The target is a hydantoinase A/oxoprolinase domain-containing protein from Entotheonella, possibly a single domain of it.

Target sequence: MPKIGPPTVTGGLRLDDAVVRTGRCLFRVGGALESFDTPFYAREKLPLEQPINGPAIILQTDTTTVVPPACRCTAHTDGNLIITLES

Starting antibody Fv, numbered sequentially along each chain: VH: QVQLLESGGGLVQPGRSLRLSCAASGFKIRHFDMHWVRQPPGKGLEWVSGSYLDGGKLVYADSVKGRFTISRDSAKNSLHLQMNSLRVEDTALYYCAKASEFYENGELLTSALDIWGQGTMVTVSS VL: AIRMTQSPSSLSASVGDRVTITCRASQSIRSYLNWYQQKPGKAPNLLIYAADLLESGVPSRFSGSGSGTDFTLTISSLQPEDFATYYCQQSYSLLWTFGGGTKVEIK

Co-folded model of the target and the binder:
Amino acid sequence: MPKIGPPTVTGGLRLDDAVVRTGRCLFRVGGALESFDTPFYAREKLPLEQPINGPAIILQTDTTTVVPPACRCTAHTDGNLIITLES
Amino acid sequence: QVQLLESGGGLVQPGRSLRLSCAASGFKIRHFDMHWVRQPPGKGLEWVSGSYLDGGKLVYADSVKGRFTISRDSAKNSLHLQMNSLRVEDTALYYCAKASEFYENGELLTSALDIWGQGTMVTVSS
Amino acid sequence: AIRMTQSPSSLSASVGDRVTITCRASQSIRSYLNWYQQKPGKAPNLLIYAADLLESGVPSRFSGSGSGTDFTLTISSLQPEDFATYYCQQSYSLLWTFGGGTKVEIK
Repeated sequence: MPKIGPPTVTGGLRLDDAVVRTGRCLFRVGGALESFDTPFYAREKLPLEQPINGPAIILQTDTTTVVPPACRCTAHTDGNLIITLES
Repeated sequence: QVQLLESGGGLVQPGRSLRLSCAASGFKIRHFDMHWVRQPPGKGLEWVSGSYLDGGKLVYADSVKGRFTISRDSAKNSLHLQMNSLRVEDTALYYCAKASEFYENGELLTSALDIWGQGTMVTVSS
Repeated sequence: AIRMTQSPSSLSASVGDRVTITCRASQSIRSYLNWYQQKPGKAPNLLIYAADLLESGVPSRFSGSGSGTDFTLTISSLQPEDFATYYCQQSYSLLWTFGGGTKVEIK
């Protein structure tokens, strides 16, 4: 996470600026299907090494990555997306 | 709070023009497809036009194509409808509406109008 | 354009009745079908999306079914607040269309 000063220390990129649209995504939570207002991010606009809390959708040219609720996604410096379970 | 507020309706003679505006609050219109839907008095809903892909694709019902133009103003967070060459059959309550795309497992299920304004009345009469 | 035909155009029913409204598309729209409720003097509200999924806050007495061309909205036990006009709408094409509506009236 960048410092409070220049919050987008990685070239001025902000996570909010990577949102290209918002959708309503269904996820099963506690046995019930729930609808979540879910940001859709352009992969190429994601700040590196900044965690993204699910739910979120990451859009790429030929693939779509779904980050469920209670998961976290980070765009690694080598270009990979890393999804971990939030505990 | 999420809200759409239409304005610009009124009484006009056939052949004249009107411009409708729709102010959105509580969300950014650039993130959603936006639509105009009209309802003639005592009649059903008629889809008029949609602005898709943040204005990259504009679609019109055949009954208004060539006469109406949908547009967005991202700075004002507003949707507009320019109505030219108005006809008596264009008389209706005009709703602004926001679409949401609904997804499951990353797959689009449908798009639907989940937020509506209260409408602005357009009356075209000699 | 994809034509949506609703039936009946109106019906009369009593509180507690089971009500069924149908919507037929002129070509397959898969499950890209939404239902709206409109009370007099009010804007429509989204009721059901994707043929059978209830919008938040919609009572469970409402249900939807169907795919392809034939769709049904059912109210299992009609309540006083359900007297309204109901519209189907397809989102399969970017050229959206509504059905003609079904007015549900008190008997």

Every structure and binding outcome described here comes from computational prediction rather than experiment.

## Step 1: Light-chain position 49

In the variant with light-chain Tyr49 to His, predicted affinity decreases relative to the starting design. The framework tyrosine grazes target Leu26, whereas histidine makes no lasting contact. The smaller, more polar ring may cover this hydrophobic side chain less well.

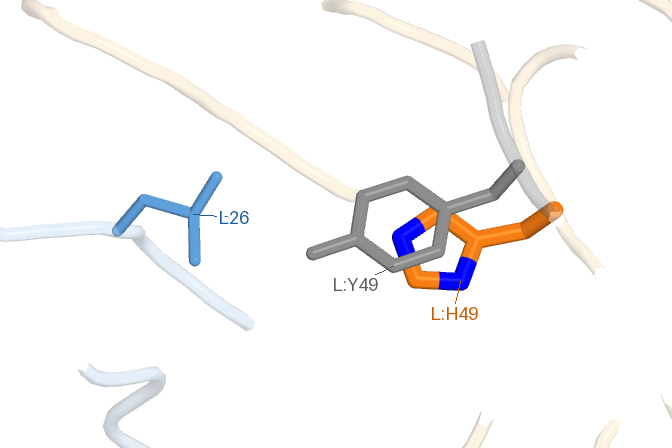
Light-chain Tyr49 to His beside target Leu26, with the old side chain in gray, the new one in orange and the target in blue. Here and below, any dashes link polar atoms that lie close in one sampled model; only those that persist from model to model count as bonds in the text.

## Step 2: Heavy-chain position 114

With heavy-chain Asp114 to Glu applied, predicted binding is maintained. Either acid forms a salt bridge from CDR-H3 to target Arg24, although heavy-chain Ser100 loses its contact with that arginine in the variant. Preserving the charge appears to suffice, and the starting design remains the current lead.

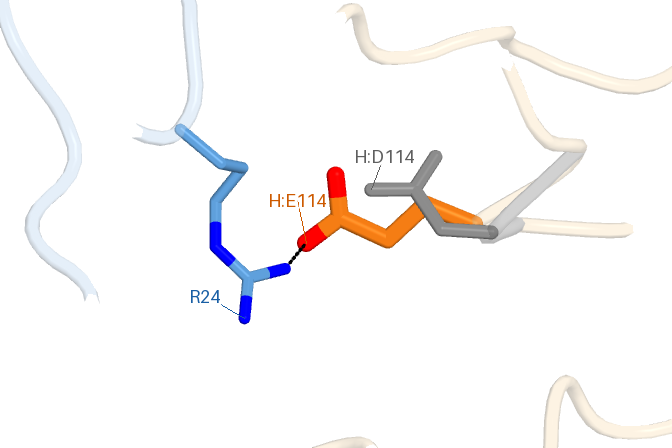
Heavy-chain Asp114 to Glu beside target Arg24.

## Step 3: Light-chain position 53

Light-chain Leu53 to Ser is predicted to impair binding. The CDR-L2 leucine brushes target Leu26, and serine loses that contact, while heavy-chain Tyr103 gains one with target Gly23. As in step 1, even slight nonpolar cover near Leu26 seems useful, and the leucine stays.

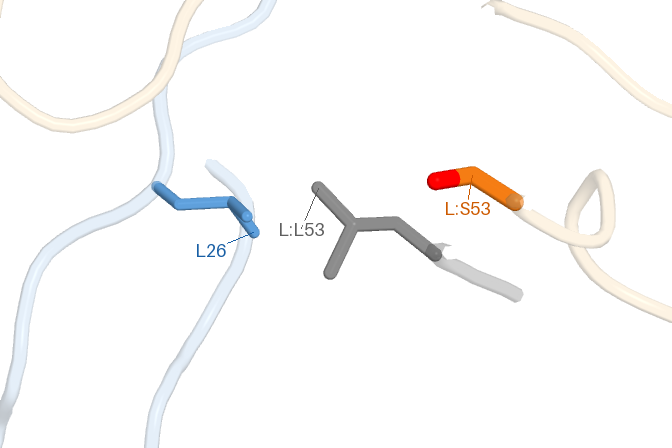
Light-chain Leu53 to Ser beside target Leu26.

## Step 4: Heavy-chain position 106

Heavy-chain Gly106 to Leu seems to help binding in the model. Glycine at this CDR-H3 position only skims target Val66, whereas leucine settles against target Ile57, Thr64 and Val66. A branched aliphatic side chain plausibly buries a largely nonpolar patch that glycine leaves uncovered. This variant becomes the current lead.

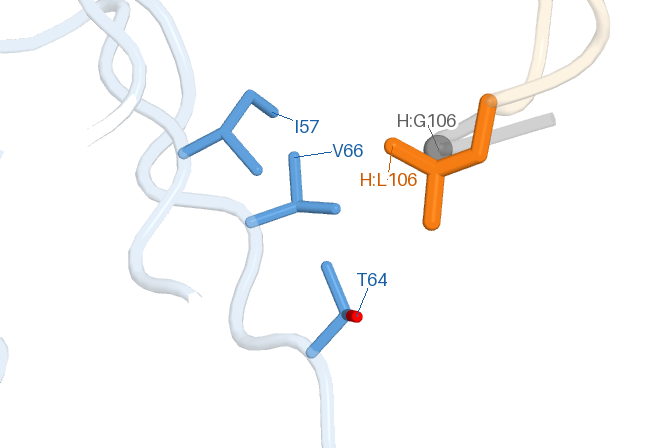
Heavy-chain Gly106 to Leu with target Ile57, Thr64 and Val66.

## Step 5: Heavy-chain position 113

Upon mutation of heavy-chain Leu113 to Phe, the complex is predicted to form about as readily. Neither residue makes sustained contact with the target, so the added hydrophobic surface presumably has nothing to engage. The current lead keeps its leucine.

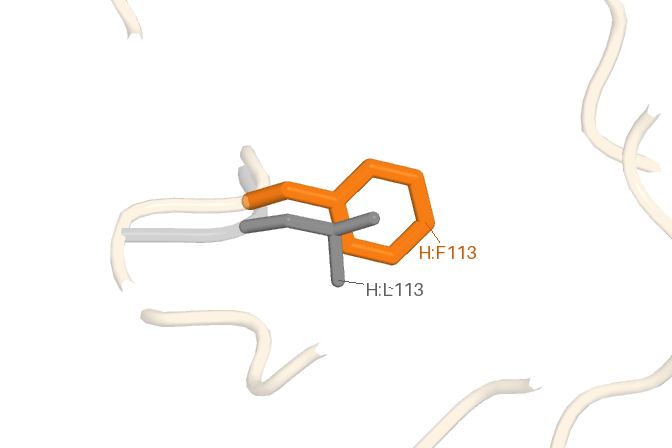
Heavy-chain Leu113 to Phe, with no target residue near enough to be drawn.

## Step 6: Heavy-chain positions 32 and 109

In the variant combining heavy-chain Phe32 to Tyr and Leu109 to Trp, predicted affinity falls sharply relative to the current lead. Either ring at CDR-H1 position 32 lies against target Thr22, and tryptophan in CDR-H3 makes fuller contact with target Leu26 than leucine does. These contacts do not explain the loss, and the pair is set aside.

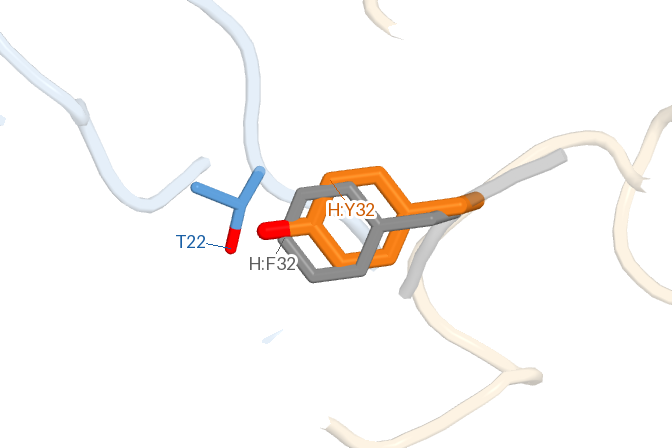
Heavy-chain Phe32 to Tyr beside target Thr22.

## Step 7: Light-chain position 55

With light-chain Glu55 to Ser applied, binding is expected to be greatly reduced. Serine cannot replace the glutamate's salt bridge from CDR-L2 to target Arg24, and the bridge from heavy-chain Asp114 disappears too. The acids may therefore cooperate to hold the arginine between the chains. Glu55 is retained.

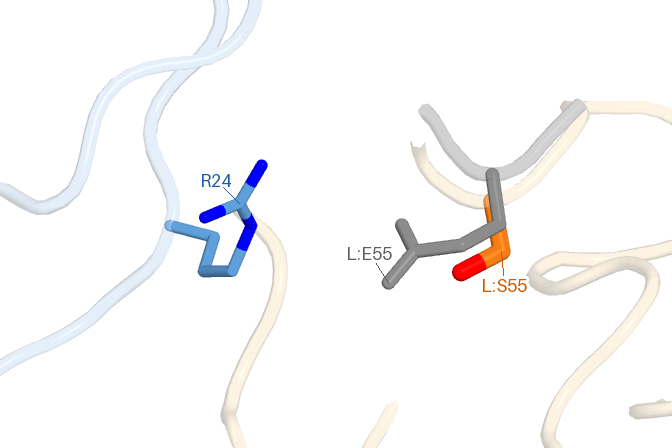
Light-chain Glu55 to Ser beside target Arg24.

## Step 8: Heavy-chain positions 32 and 102

Heavy-chain Phe32 to Trp together with Phe102 to Ser makes little difference to predicted binding. Tryptophan reaches beyond target Thr22 to Gly23 and Asp37. In CDR-H3, Ser102 still contacts target Arg24, and heavy-chain Ser100 switches from packing to hydrogen bonding with it. The mutations may be individually neutral or may offset each other, and neither is carried forward.

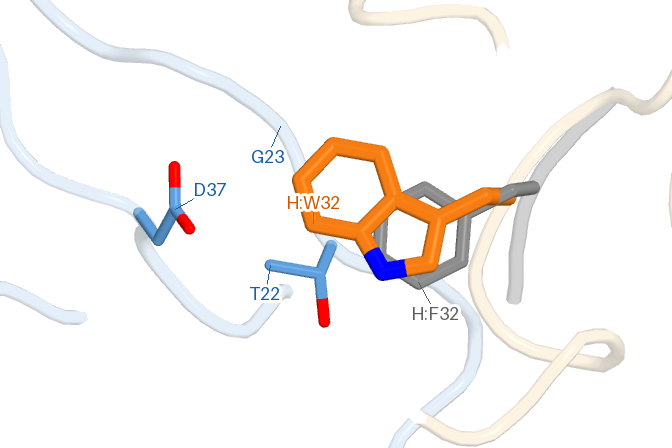
Heavy-chain Phe32 to Trp with target Thr22, Gly23 and Asp37.

## Step 9: Heavy-chain positions 106 and 114

Heavy-chain Leu106 to Ala with Asp114 to Gly seems to hurt binding in the model. Alanine only grazes target Ile57, Thr64 and Val66, while glycine gives up the salt bridge to target Arg24, which also loses contact with heavy-chain Ser100. Either the thinner packing or the missing charge could be responsible. The current lead stands.

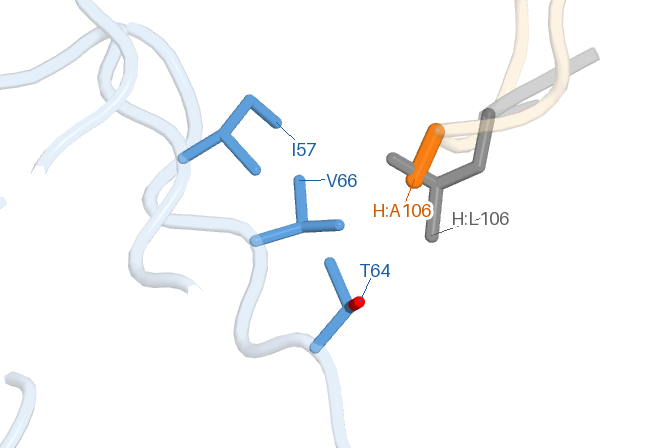
Heavy-chain Leu106 to Ala with target Ile57, Thr64 and Val66.

## Step 10: Heavy-chain positions 32 and 104

Upon mutation of heavy-chain Phe32 to Tyr and Glu104 to Tyr, the complex is predicted to form more readily. Position 32 keeps its contact with target Thr22, while CDR-H3 position 104 extends from target Leu26 to Leu33 as well. An aromatic ring plausibly suits these leucines better than a carboxylate, although the gain belongs to the pair, and both enter the current lead. Since Tyr32 is tolerated here, suspicion for step 6 shifts toward heavy-chain Trp109, without proof.

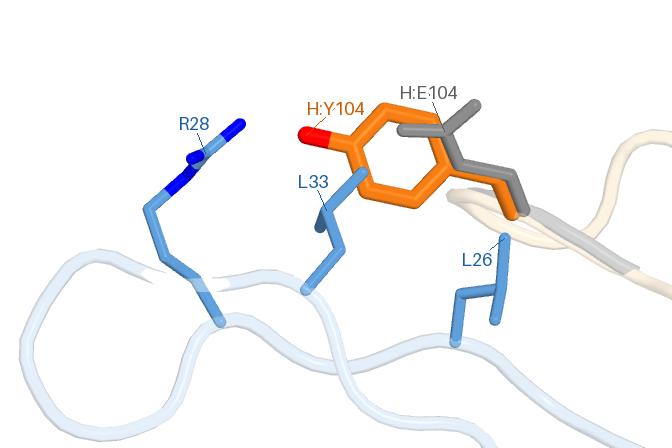
Heavy-chain Glu104 to Tyr with target Leu26, Arg28 and Leu33.

## Step 11: Heavy-chain position 104

In the variant with heavy-chain Tyr104 to Gly, predicted affinity drops far below that of the current lead. Glycine loses target Leu33 and scarcely reaches Leu26. Farther away, heavy-chain Arg30 loses a hydrogen bond to the backbone of target Val19, and heavy-chain His31 parts from target Arg21. The tyrosine, which stays, may both cover the leucines and steady the wider interface.

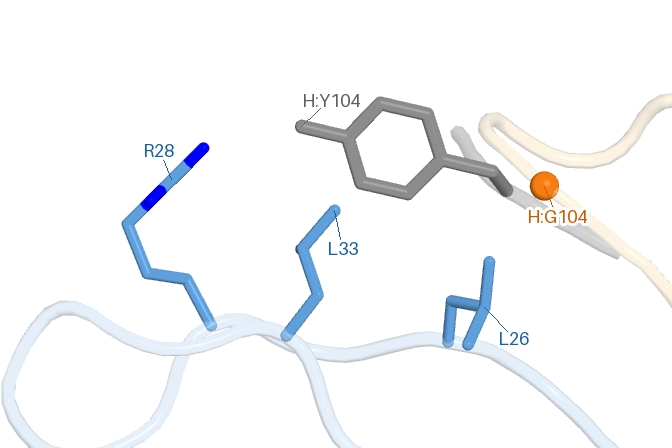
Heavy-chain Tyr104 to Gly with target Leu26, Arg28 and Leu33.

## Step 12: Heavy-chain positions 32 and 100

With heavy-chain Tyr32 to Phe and Ser100 to Thr applied, predicted binding is essentially maintained. Phenylalanine meets target Thr22 as tyrosine does, while threonine trades serine's packing against target Arg24 for glancing contacts with Gly23 and Arg24. The Tyr32 hydroxyl appears dispensable in this combination, but the current lead is unchanged.

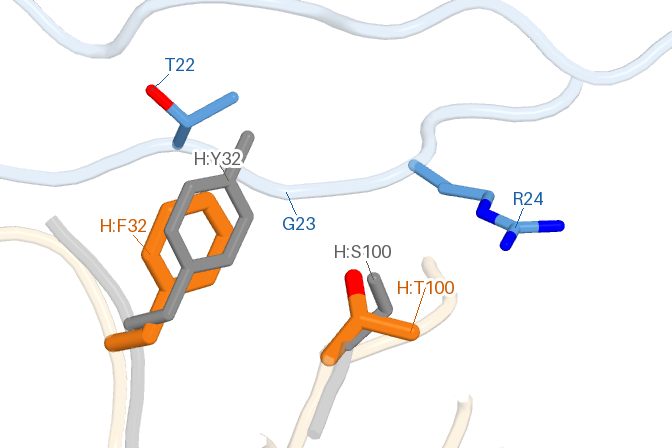
Heavy-chain Ser100 to Thr and Tyr32 to Phe with target Thr22, Gly23 and Arg24.

## Step 13: Heavy-chain positions 101 and 106

Heavy-chain Glu101 to Trp with Leu106 to Tyr is predicted to impair binding severely. Tryptophan keeps the backbone hydrogen bond to target Arg24 but replaces the salt bridge to target Arg21 with packing. Tyr106 contacts target Thr64 and Val66 but misses Ile57, and heavy-chain Tyr103 gains target Gly23. Lost charge pairing, a poorer fit to the nonpolar patch, or both could account for the decline. Neither mutation is kept.

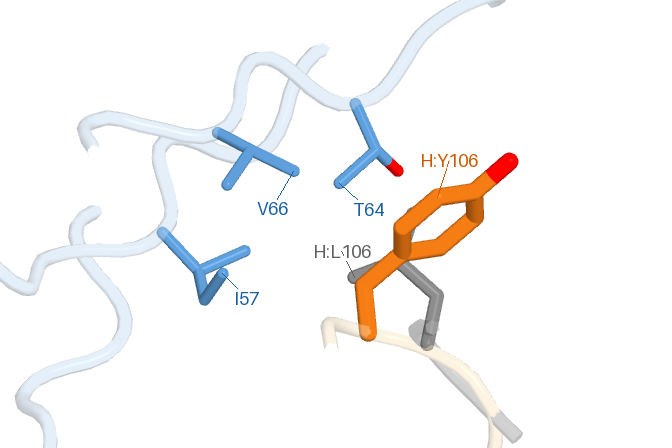
Heavy-chain Leu106 to Tyr with target Ile57, Thr64 and Val66.

## Step 14: Heavy-chain positions 103 and 104

Heavy-chain Tyr103 to Phe with Tyr104 to Trp seems roughly neutral for modelled binding. Phe103 preserves the backbone hydrogen bonds to target Arg24 and Leu26 and the packing against target Cys25 and Phe40, and adds Gly23. Trp104 covers target Leu26 and Leu33 as tyrosine does. The rings appear to matter more than their hydroxyls, and the current lead keeps both tyrosines.

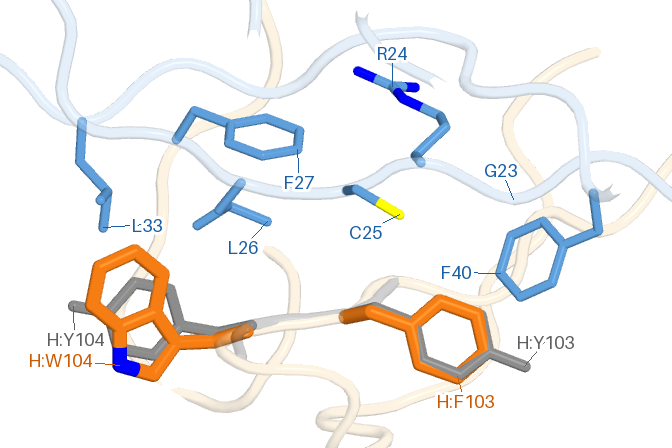
Heavy-chain Tyr103 to Phe and Tyr104 to Trp with target Gly23 through Phe27, Leu33 and Phe40.

## Step 15: Heavy-chain position 104

Upon mutation of heavy-chain Tyr104 to Pro, the complex is predicted to form far less readily. No reliable binding arrangement emerges, so the new contacts are unknown. Proline removes the aromatic cover over target Leu26 and Leu33, and its constrained backbone might disturb the hydrogen bonds of neighbouring heavy-chain Tyr103. The mutation is discarded.

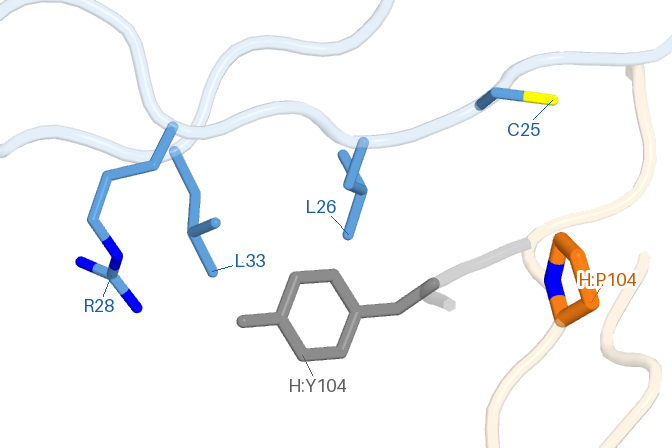
Heavy-chain Tyr104 to Pro, overlaid on the earlier design's pose, with target Cys25, Leu26, Arg28 and Leu33.

## Step 16: Heavy-chain position 114

In the variant with heavy-chain Asp114 to Ala, predicted affinity decreases steeply, and the model cannot place the antibody with confidence. Alanine cannot form the salt bridge to target Arg24. Since glutamate is tolerated, negative charge is the likely requirement, although the contacts do not explain why the glycine-containing pair in step 9 suffers less. Asp114 stays.

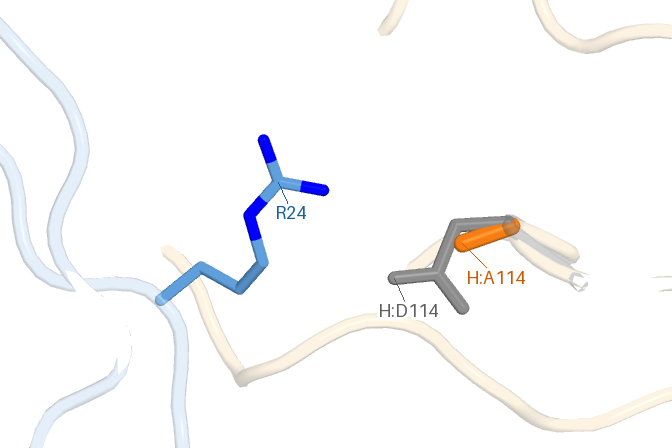
Heavy-chain Asp114 to Ala, overlaid on the earlier design's pose, beside target Arg24.

## Step 17: Heavy-chain position 102

With heavy-chain Phe102 to Glu applied, binding is expected to be much reduced. Glutamate still lies against target Arg24, and adds a salt bridge to it and a hydrogen bond to target Ser35. Around the arginine, heavy-chain Ser100 switches from packing to hydrogen bonding and light-chain Tyr49 gains contact, but the heavy-chain Asp114 bridge breaks. Because serine is tolerated at position 102 in step 8, competition from the added acid is a likelier cause than loss of the ring. Phe102 is retained.

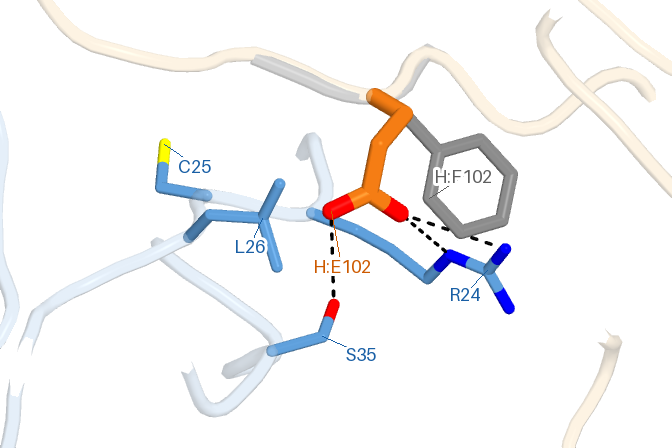
Heavy-chain Phe102 to Glu with target Arg24, Cys25, Leu26 and Ser35.

## Step 18: Heavy-chain positions 30 and 102

Heavy-chain Arg30 to Tyr with Phe102 to His is predicted to weaken binding greatly. Tyrosine loses the CDR-H1 hydrogen bond to the target Val19 backbone and merely brushes Val20, while heavy-chain Lys28 loses a salt bridge to target Asp16. His102 keeps contact with target Arg24, but heavy-chain Ser100 and Asp114 lose theirs. Both regions appear disturbed, so neither mutation can be blamed alone, and neither is adopted.

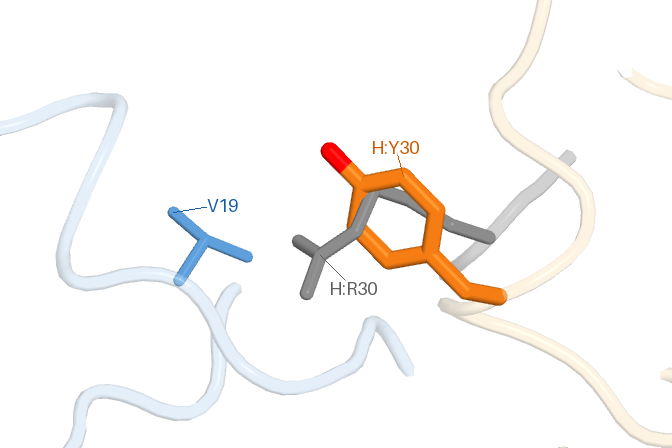
Heavy-chain Arg30 to Tyr beside target Val19.

## The resulting design

The best design is the current lead from step 10, carrying heavy-chain Phe32 to Tyr, Glu104 to Tyr and Gly106 to Leu. Its interface is modelled with confidence, and it is predicted to bind better than the starting design.

Final sequence: VH: QVQLLESGGGLVQPGRSLRLSCAASGFKIRHYDMHWVRQPPGKGLEWVSGSYLDGGKLVYADSVKGRFTISRDSAKNSLHLQMNSLRVEDTALYYCAKASEFYYNLELLTSALDIWGQGTMVTVSS VL: AIRMTQSPSSLSASVGDRVTITCRASQSIRSYLNWYQQKPGKAPNLLIYAADLLESGVPSRFSGSGSGTDFTLTISSLQPEDFATYYCQQSYSLLWTFGGGTKVEIK

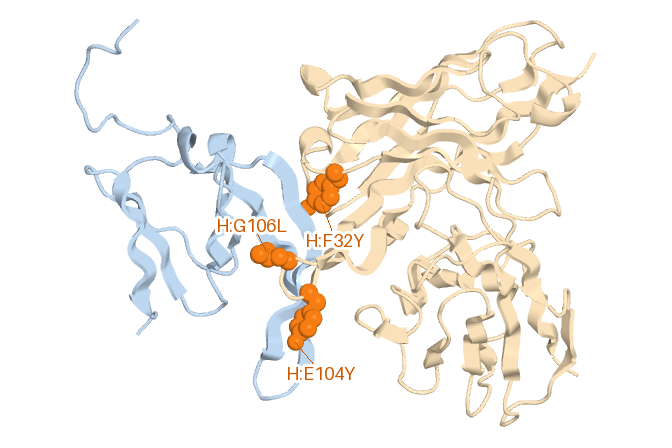
The whole final complex, with the target in pale blue, the binder in pale orange and the side chains that differ from the start as orange spheres.

## What the target asks of a binder

The predictions favor a binder that follows the target strand from Val20 to Leu26, with backbone hydrogen bonds from heavy-chain His31, Glu101 and Tyr103. Target Arg24 is best served by acids at heavy-chain 114 and light-chain 55, with an uncharged residue at heavy-chain 102. The favored design also pairs heavy-chain Glu101 with target Arg21, Lys28 with target Asp16, and Arg30 with the target Val19 backbone, though none of these heavy-chain residues is tested alone.

On the nonpolar surfaces, the predictions favor leucine at heavy-chain 106 against target Ile57, Thr64 and Val66, and an aromatic ring at heavy-chain 104 over target Leu26 and Leu33. Rings also suit heavy-chain 103, against target Cys25 and Phe40, and heavy-chain 32, against target Thr22. Light-chain Tyr49 and Leu53 are worth preserving beside target Leu26.

The predictions disfavor removing either acid around target Arg24, adding another at heavy-chain 102, and placing glycine or proline at heavy-chain 104. Tryptophan at heavy-chain 109 also warrants caution, as its closer contact with the target comes in a variant with much weaker predicted binding.